The target is a CarD-like/TRCF RNAP-interacting domain-containing protein from Bacillales.

Target sequence: MFLVGDKVFYPIHGAGVIEAMEEKEFLGEKHLYYVLNMSLKELNIMVPVEKMSALGIRKVVEADILENVLAAMLEGQRDTALNAAQRYKLHTEKMKSGDIYEQSEVIRDLVGMSKEKVLGTSDKVMLDNAQQLLISEIELVKDVDTQQATEMLKQAVCPAEMSEIVP

Starting minibinder sequence: SRERRFLRLARKLFREMLGEGGEYEEEFFKPIDKYLKLIREAKEAGDKEKLRKIKKEMKEYVKLYFGNSKEFKELEKEIDKL

Folding the sequences together gives this model.
């Protein structure tokens, strides 16, 4: 269950904090909402309490899990047989899952491709998005600023990949 | 129509920001359809104060899902045009 003050990960918006729980009335009906403050875009959104799981919202991972993900970021196989449309579909599904290991697989695939060729526009956008989402979770798990979190990801993906993470 | 333009934009932005499909999308749009009906009724009755109140509540409802985003600001402008 989620409590006010919990650090959460929203697959589309990144990591944030549950700041409050508020009751709102619309068209004569009362509903209970979590107020989420998402750090990535300084975005405040309300989510009906019963829809948190359906949106894939989870608590941020424990620090040891995050450390394992970063340490093993480039380990494992890349899927190199997909065309651009197949790759976009696969990566989109992995990102929607909210699973940090699946998110890391997207980063691994695209970082590896960037070493072999110039990424197309959709791949660049996907890589930037996946990295920004993970950086936001690092920030909250490690209680560090964006620059520190970015550096931790850069170390995990190799120093040569820093040119692909352009804000 | 202005309603059709609004619904097209809102569905596009909802899917991009909050995810595609399912019960969550339908739960968002069910009240939207109700607000649009109330707007039509208020305009037909010439009740300008009721129209303002309905649009204000509709904006608050949409902001609940989109927050203080640029996407909300786009939808806010379209609600004003209804």

Nothing here is measured at the bench: the structures and all effects on binding are computed predictions.

My guess from the modelling is that L18H, in the binder's first helix, leaves binding about unchanged. The leucine only grazes target Y10, I12, H13 and L55, while the histidine makes a hydrogen bond to Y10. A polar group pays a price for leaving water, which may cancel what the bond earns. The starting design remains the parent.

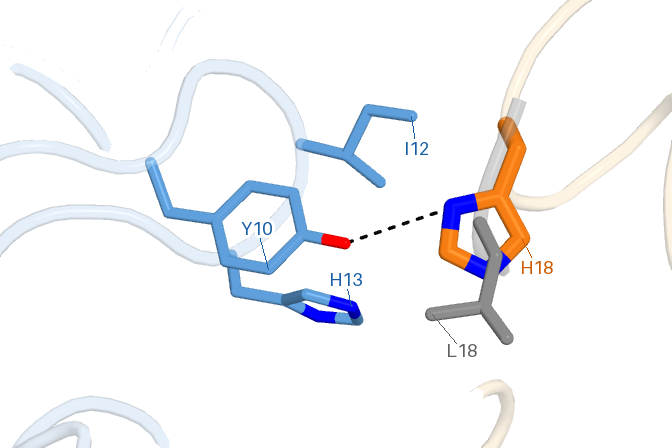
L18H with target Y10, I12 and H13, showing the old side chain in gray, the new one in orange and target residues in blue. Each close-up shows one of several predicted models, with close polar atoms joined by dashes; the text goes by what most predictions agree on, which may be fewer bonds.

The K34Y mutant shows reduced predicted binding to the target. In the parent, this helix 2 lysine rests against target L27, presumably through its methylene groups. A tyrosine looks like a fair partner for leucine, but the mutant cannot be placed reliably on the target. The rigid ring may not fit where a flexible chain does, though I have no trustworthy structure to check that against.

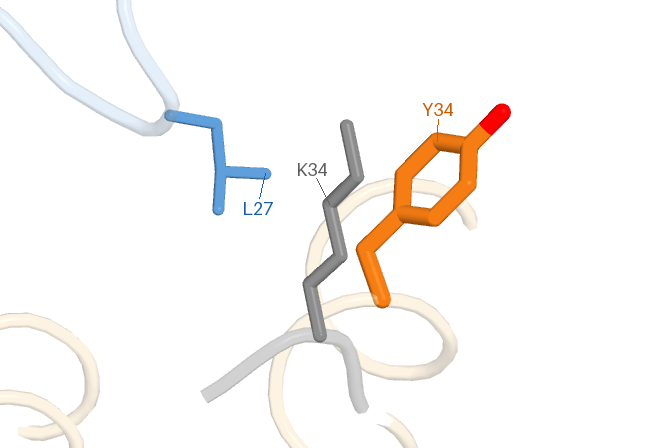
K34Y beside target L27.

Evaluated together, E16D and L18S neither help nor hurt computed binding. Both lie in helix 1, where position 16 makes no lasting target contact with either acid. Serine 18 exchanges the leucine's glancing contacts for an equally faint one with target K96, and binder M17 comes to lie against target I12. The leucine seems to contribute little in this parent, and neither mutation is kept.

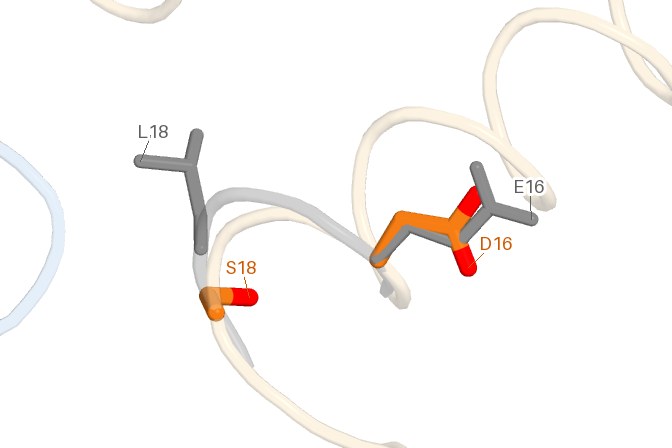
E16D and L18S, with the old binder superposed on the new pose and no target residue near enough to draw.

A quick look at Y35E suggests that it hurts predicted binding badly. Binder Y35, in helix 2, lies against target L27, and with glutamate there the complex has no dependable arrangement. I suspect a double cost, since the mutation removes a broad aromatic face and brings a charge up to a hydrophobic side chain.

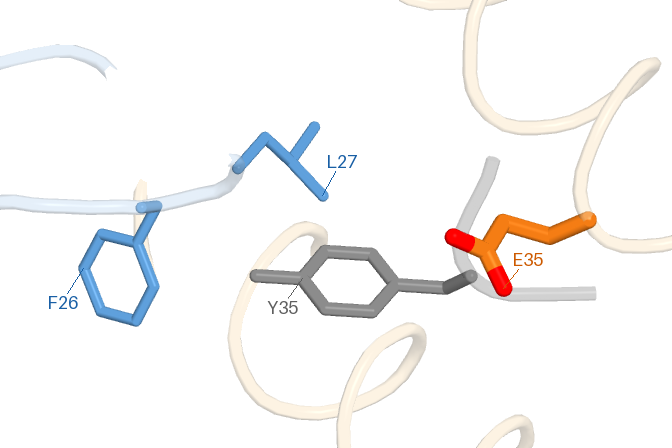
Y35E with target F26 and L27.

I expect Y35R to weaken binding severely as well. The ring that covers target L27 is again gone, and again no convincing complex emerges. Since opposite charges fare alike, the sign is probably not the issue, and arginine's long aliphatic stem is apparently no substitute for the ring. The parent keeps its tyrosine.

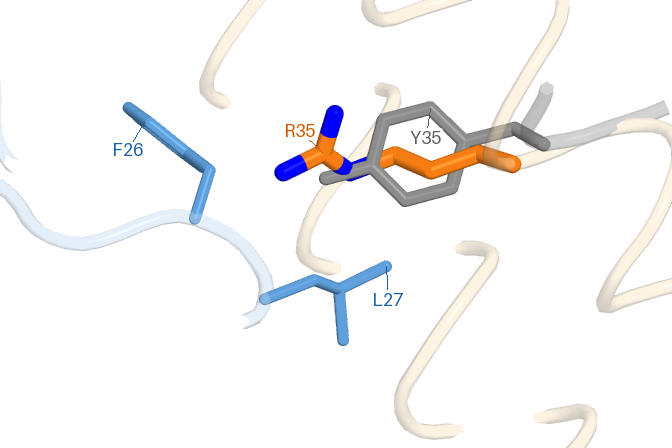
Y35R with target F26 and L27.

The P31I mutant shows essentially unchanged binding in the prediction. This helix 2 proline just brushes target L27, whereas isoleucine sits properly against it, and binder L64 picks up a contact with target K24. More nonpolar contact and one less proline in a helix both sound useful, so the contacts don't explain the flat result. The mutation is set aside.

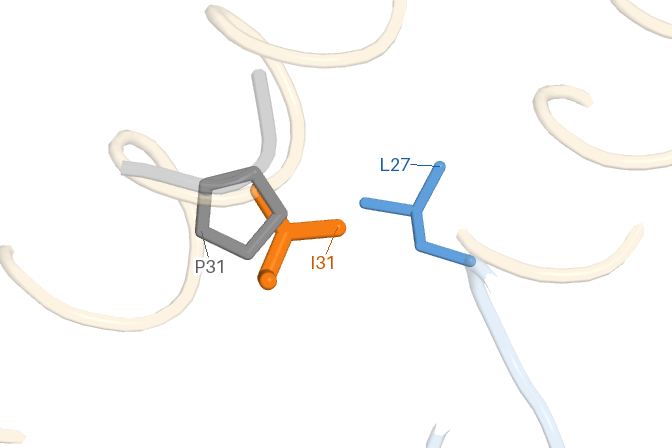
P31I beside target L27.

When F29M and L64V are evaluated as a pair, they help predicted binding greatly. Position 29, in helix 2, has no persistent contact with the target before or after. In helix 3, V64 does what the leucine does, nestling against target F26, Y33 and M46 and making a main-chain hydrogen bond with the M46 backbone. The gains come elsewhere: binder M17 settles against target H13 and L43, and binder N68 hydrogen bonds to the backbone of target E42.

Perhaps the shorter valine lets the binder seat differently, or the methionine adjusts how its helices fit together. Neither mutation is tested alone, so I can't divide the credit. The double mutant becomes the parent.

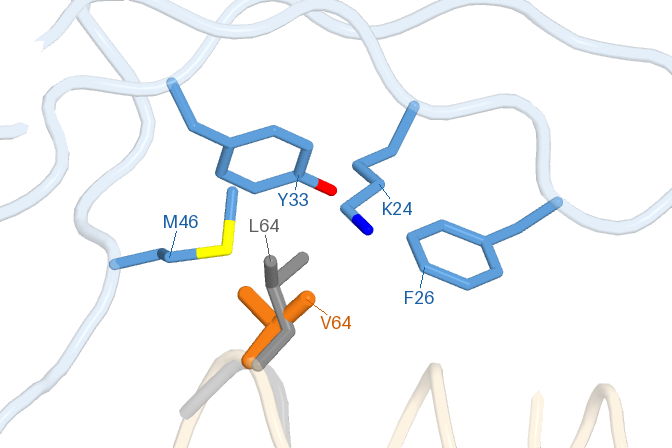
L64V among target K24, F26, Y33 and M46.

At a glance, Y24F seems to hurt modelled binding. The binder's helix 2 tyrosine lies across target P48, K51 and L55, while phenylalanine holds on to only K51 and L55. The bond from binder N68 to target E42 also goes. The two rings differ by just a hydroxyl, so I infer that it extends the contact toward P48 or helps position the ring. The tyrosine stays.

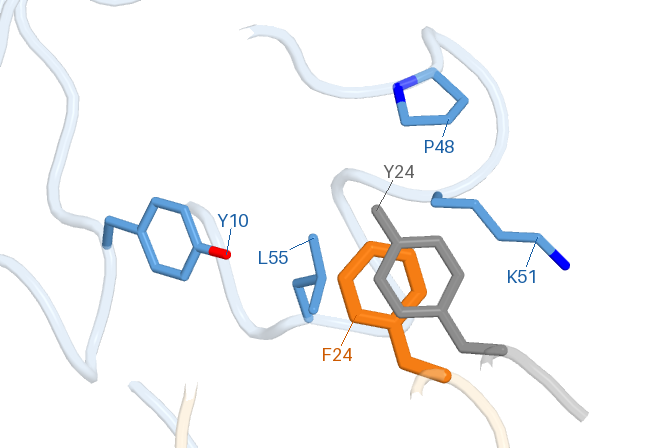
Y24F with target Y10, P48, K51 and L55.

My reading of the prediction is that L18H, now made in the parent carrying F29M and L64V, strengthens binding. Here the leucine lies against target I12, and histidine trades that for a hydrogen bond to target Y10, while binder N68 loses its bond to target E42. The same Y10 bond brings no clear benefit in the starting design, so its worth seems to depend on the surroundings, possibly on how helix 1 is seated. L18H is carried into the parent.

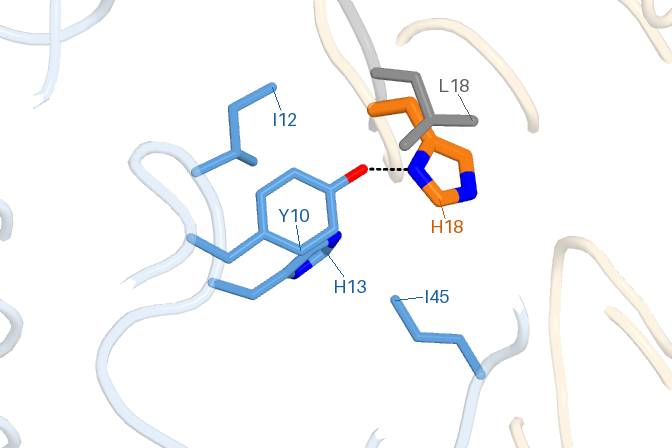
L18H with target Y10, I12, H13 and I45.

The mutant combining E57H and G67L shows sharply reduced predicted binding. Binder E57, in helix 3, leans on target F26 and hydrogen bonds to the backbone of target L27. Histidine keeps the F26 contact but moves the bond to the backbone of target E25. In the binder's loop, G67 only skims target N44 and I45, whereas leucine presses against both and against M46.

Meanwhile, binder V64 loses its main-chain bond to target M46. The added bulk may wedge the two backbones apart, although either mutation could be responsible for the damage. Both are dropped.

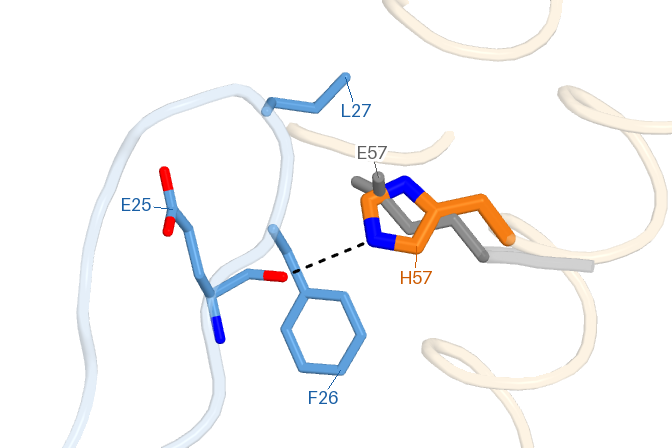
E57H with target E25, F26 and L27.

Binding is computed for L51I, which neither helps nor hurts. This helix 3 position in the binder has no sustained contact with the target as either isomer, so a conservative swap has little to act on. The parent is unchanged.

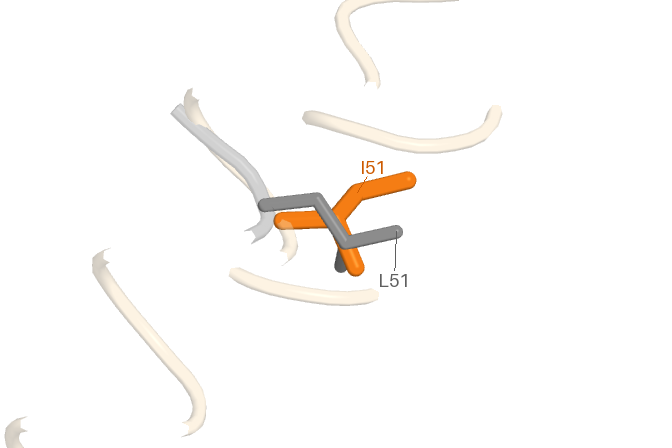
L51I, with no target residue within drawing range.

On a quick pass, M17R with G19D appears to hurt predicted binding. In helix 1, arginine 17 preserves the hydrogen bond from its backbone to target H13 but gives up the methionine's packing against target H13 and L43. In the adjoining loop, aspartate 19 lies against target I12, which the glycine hardly reaches. Both mutations bring charge toward a largely nonpolar patch, a plausible cause that I can't assign to one or the other. Neither is retained.

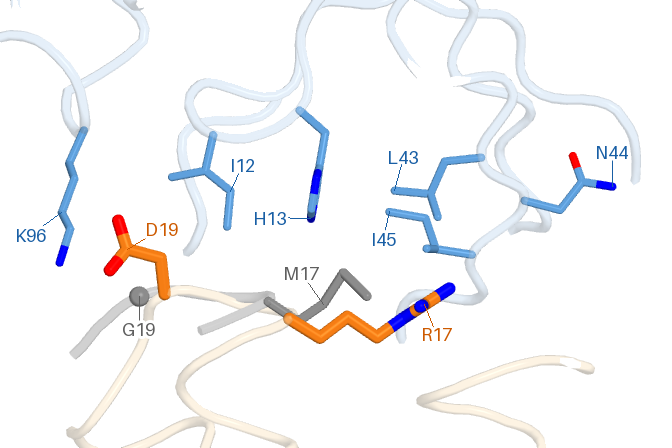
M17R and G19D with target I12, H13, L43, N44, I45 and K96.

My expectation from the model is that Y35S weakens binding. Where the tyrosine covers target L27, serine makes only fleeting contact with target F26 and L27, and the surrounding interface rearranges. Binder P31 meets target F26, and binder Y65 both contacts and hydrogen bonds to target Y33. Against that, binder M17 stops packing against target H13, binder E57 loses its bond to the target L27 backbone, and binder V64 comes off target F26.

Taken with the glutamate and arginine mutants, this suggests that the ring holds this region in register. Serine costs less than either charged residue, though in a different parent, and it too is discarded.

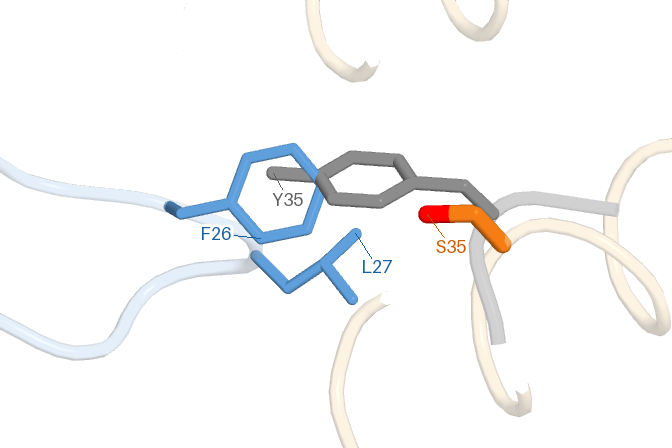
Y35S with target F26 and L27.

The binder's E25G mutant shows about the same computed binding as the parent. Neither residue at this helix 2 position engages the target steadily. Glycine can loosen a helix, and binder M17 does lose its contact with target L43, but neither consideration seems to matter much here. The glutamate stays.

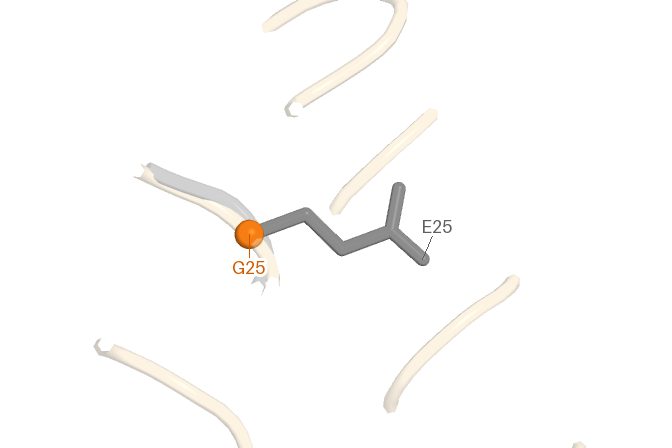
Binder E25G, with no target residue close enough to show.

Binding is modelled for Y65V, which helps. The helix 3 tyrosine is only in light contact with target I45 and P48, and valine just grazes I45. Around it, binder M17 shifts its packing from target H13 and L43 to I45, binder V64 adds target K24, and binder N68 regains its bond to the backbone of target E42. I infer that removing a bulky, poorly engaged ring lets other residues settle onto the target's strands. Y65V is kept.

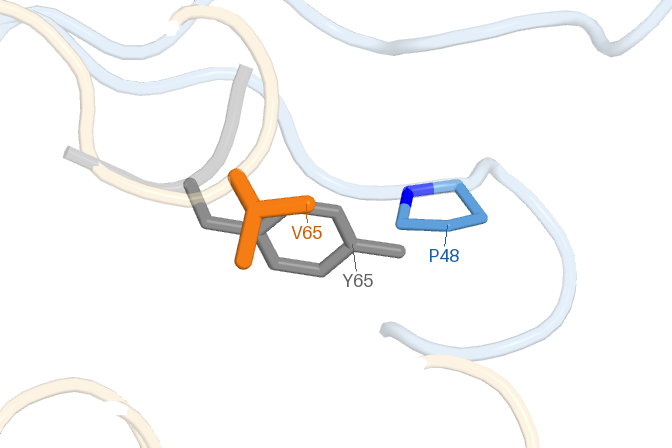
Y65V near target P48.

The best design of the run therefore carries L18H, F29M, L64V and Y65V. Its predicted binding is far better than that of the starting design, and its interface is modelled with confidence.

Final sequence: SRERRFLRLARKLFREMHGEGGEYEEEFMKPIDKYLKLIREAKEAGDKEKLRKIKKEMKEYVKVVFGNSKEFKELEKEIDKL

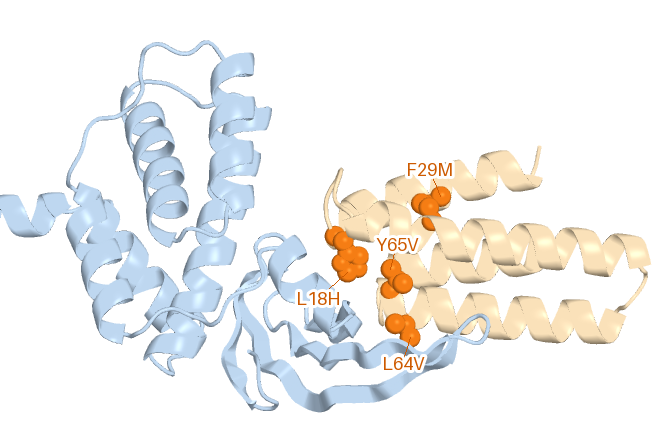
The whole final complex, with the target in pale blue, the binder in pale orange and side chains that differ from the start as orange spheres.

Against this target, the predictions favor a binder that fits closely onto the strands and covers their exposed hydrophobic side chains. A compact nonpolar residue suits binder position 64, where valine contacts target K24, F26, Y33 and M46 and pairs with the M46 backbone, although its benefit is only seen together with methionine at 29. Valine is preferred to tyrosine at 65, and binder N68 adds hydrogen bonds to the backbone of target E42 and N44.

Around target F26 and L27, the predictions favor keeping binder Y35 and the flexible K34 against the leucine. Binder Y61 and E57 cover the phenylalanine, with E57 also bonding to the L27 backbone, though neither is tested alone. Binder Y24 does better with its hydroxyl, spanning target P48, K51 and L55, while the untested acids at binder positions 23 and 27 form salt bridges with target K51. In helix 1, the favored pair is a nonpolar M17 against target I45 and, once F29M and L64V are present, H18 bonding to target Y10.

The changes to avoid are a charged or small polar residue at binder position 35, tyrosine at 34, phenylalanine at 24, and the combinations of M17R with G19D and E57H with G67L. Extra contact alone does not reliably improve predicted binding, and the favored designs are those that preserve both the aromatic cover on target L27 and the backbone pairing with target M46.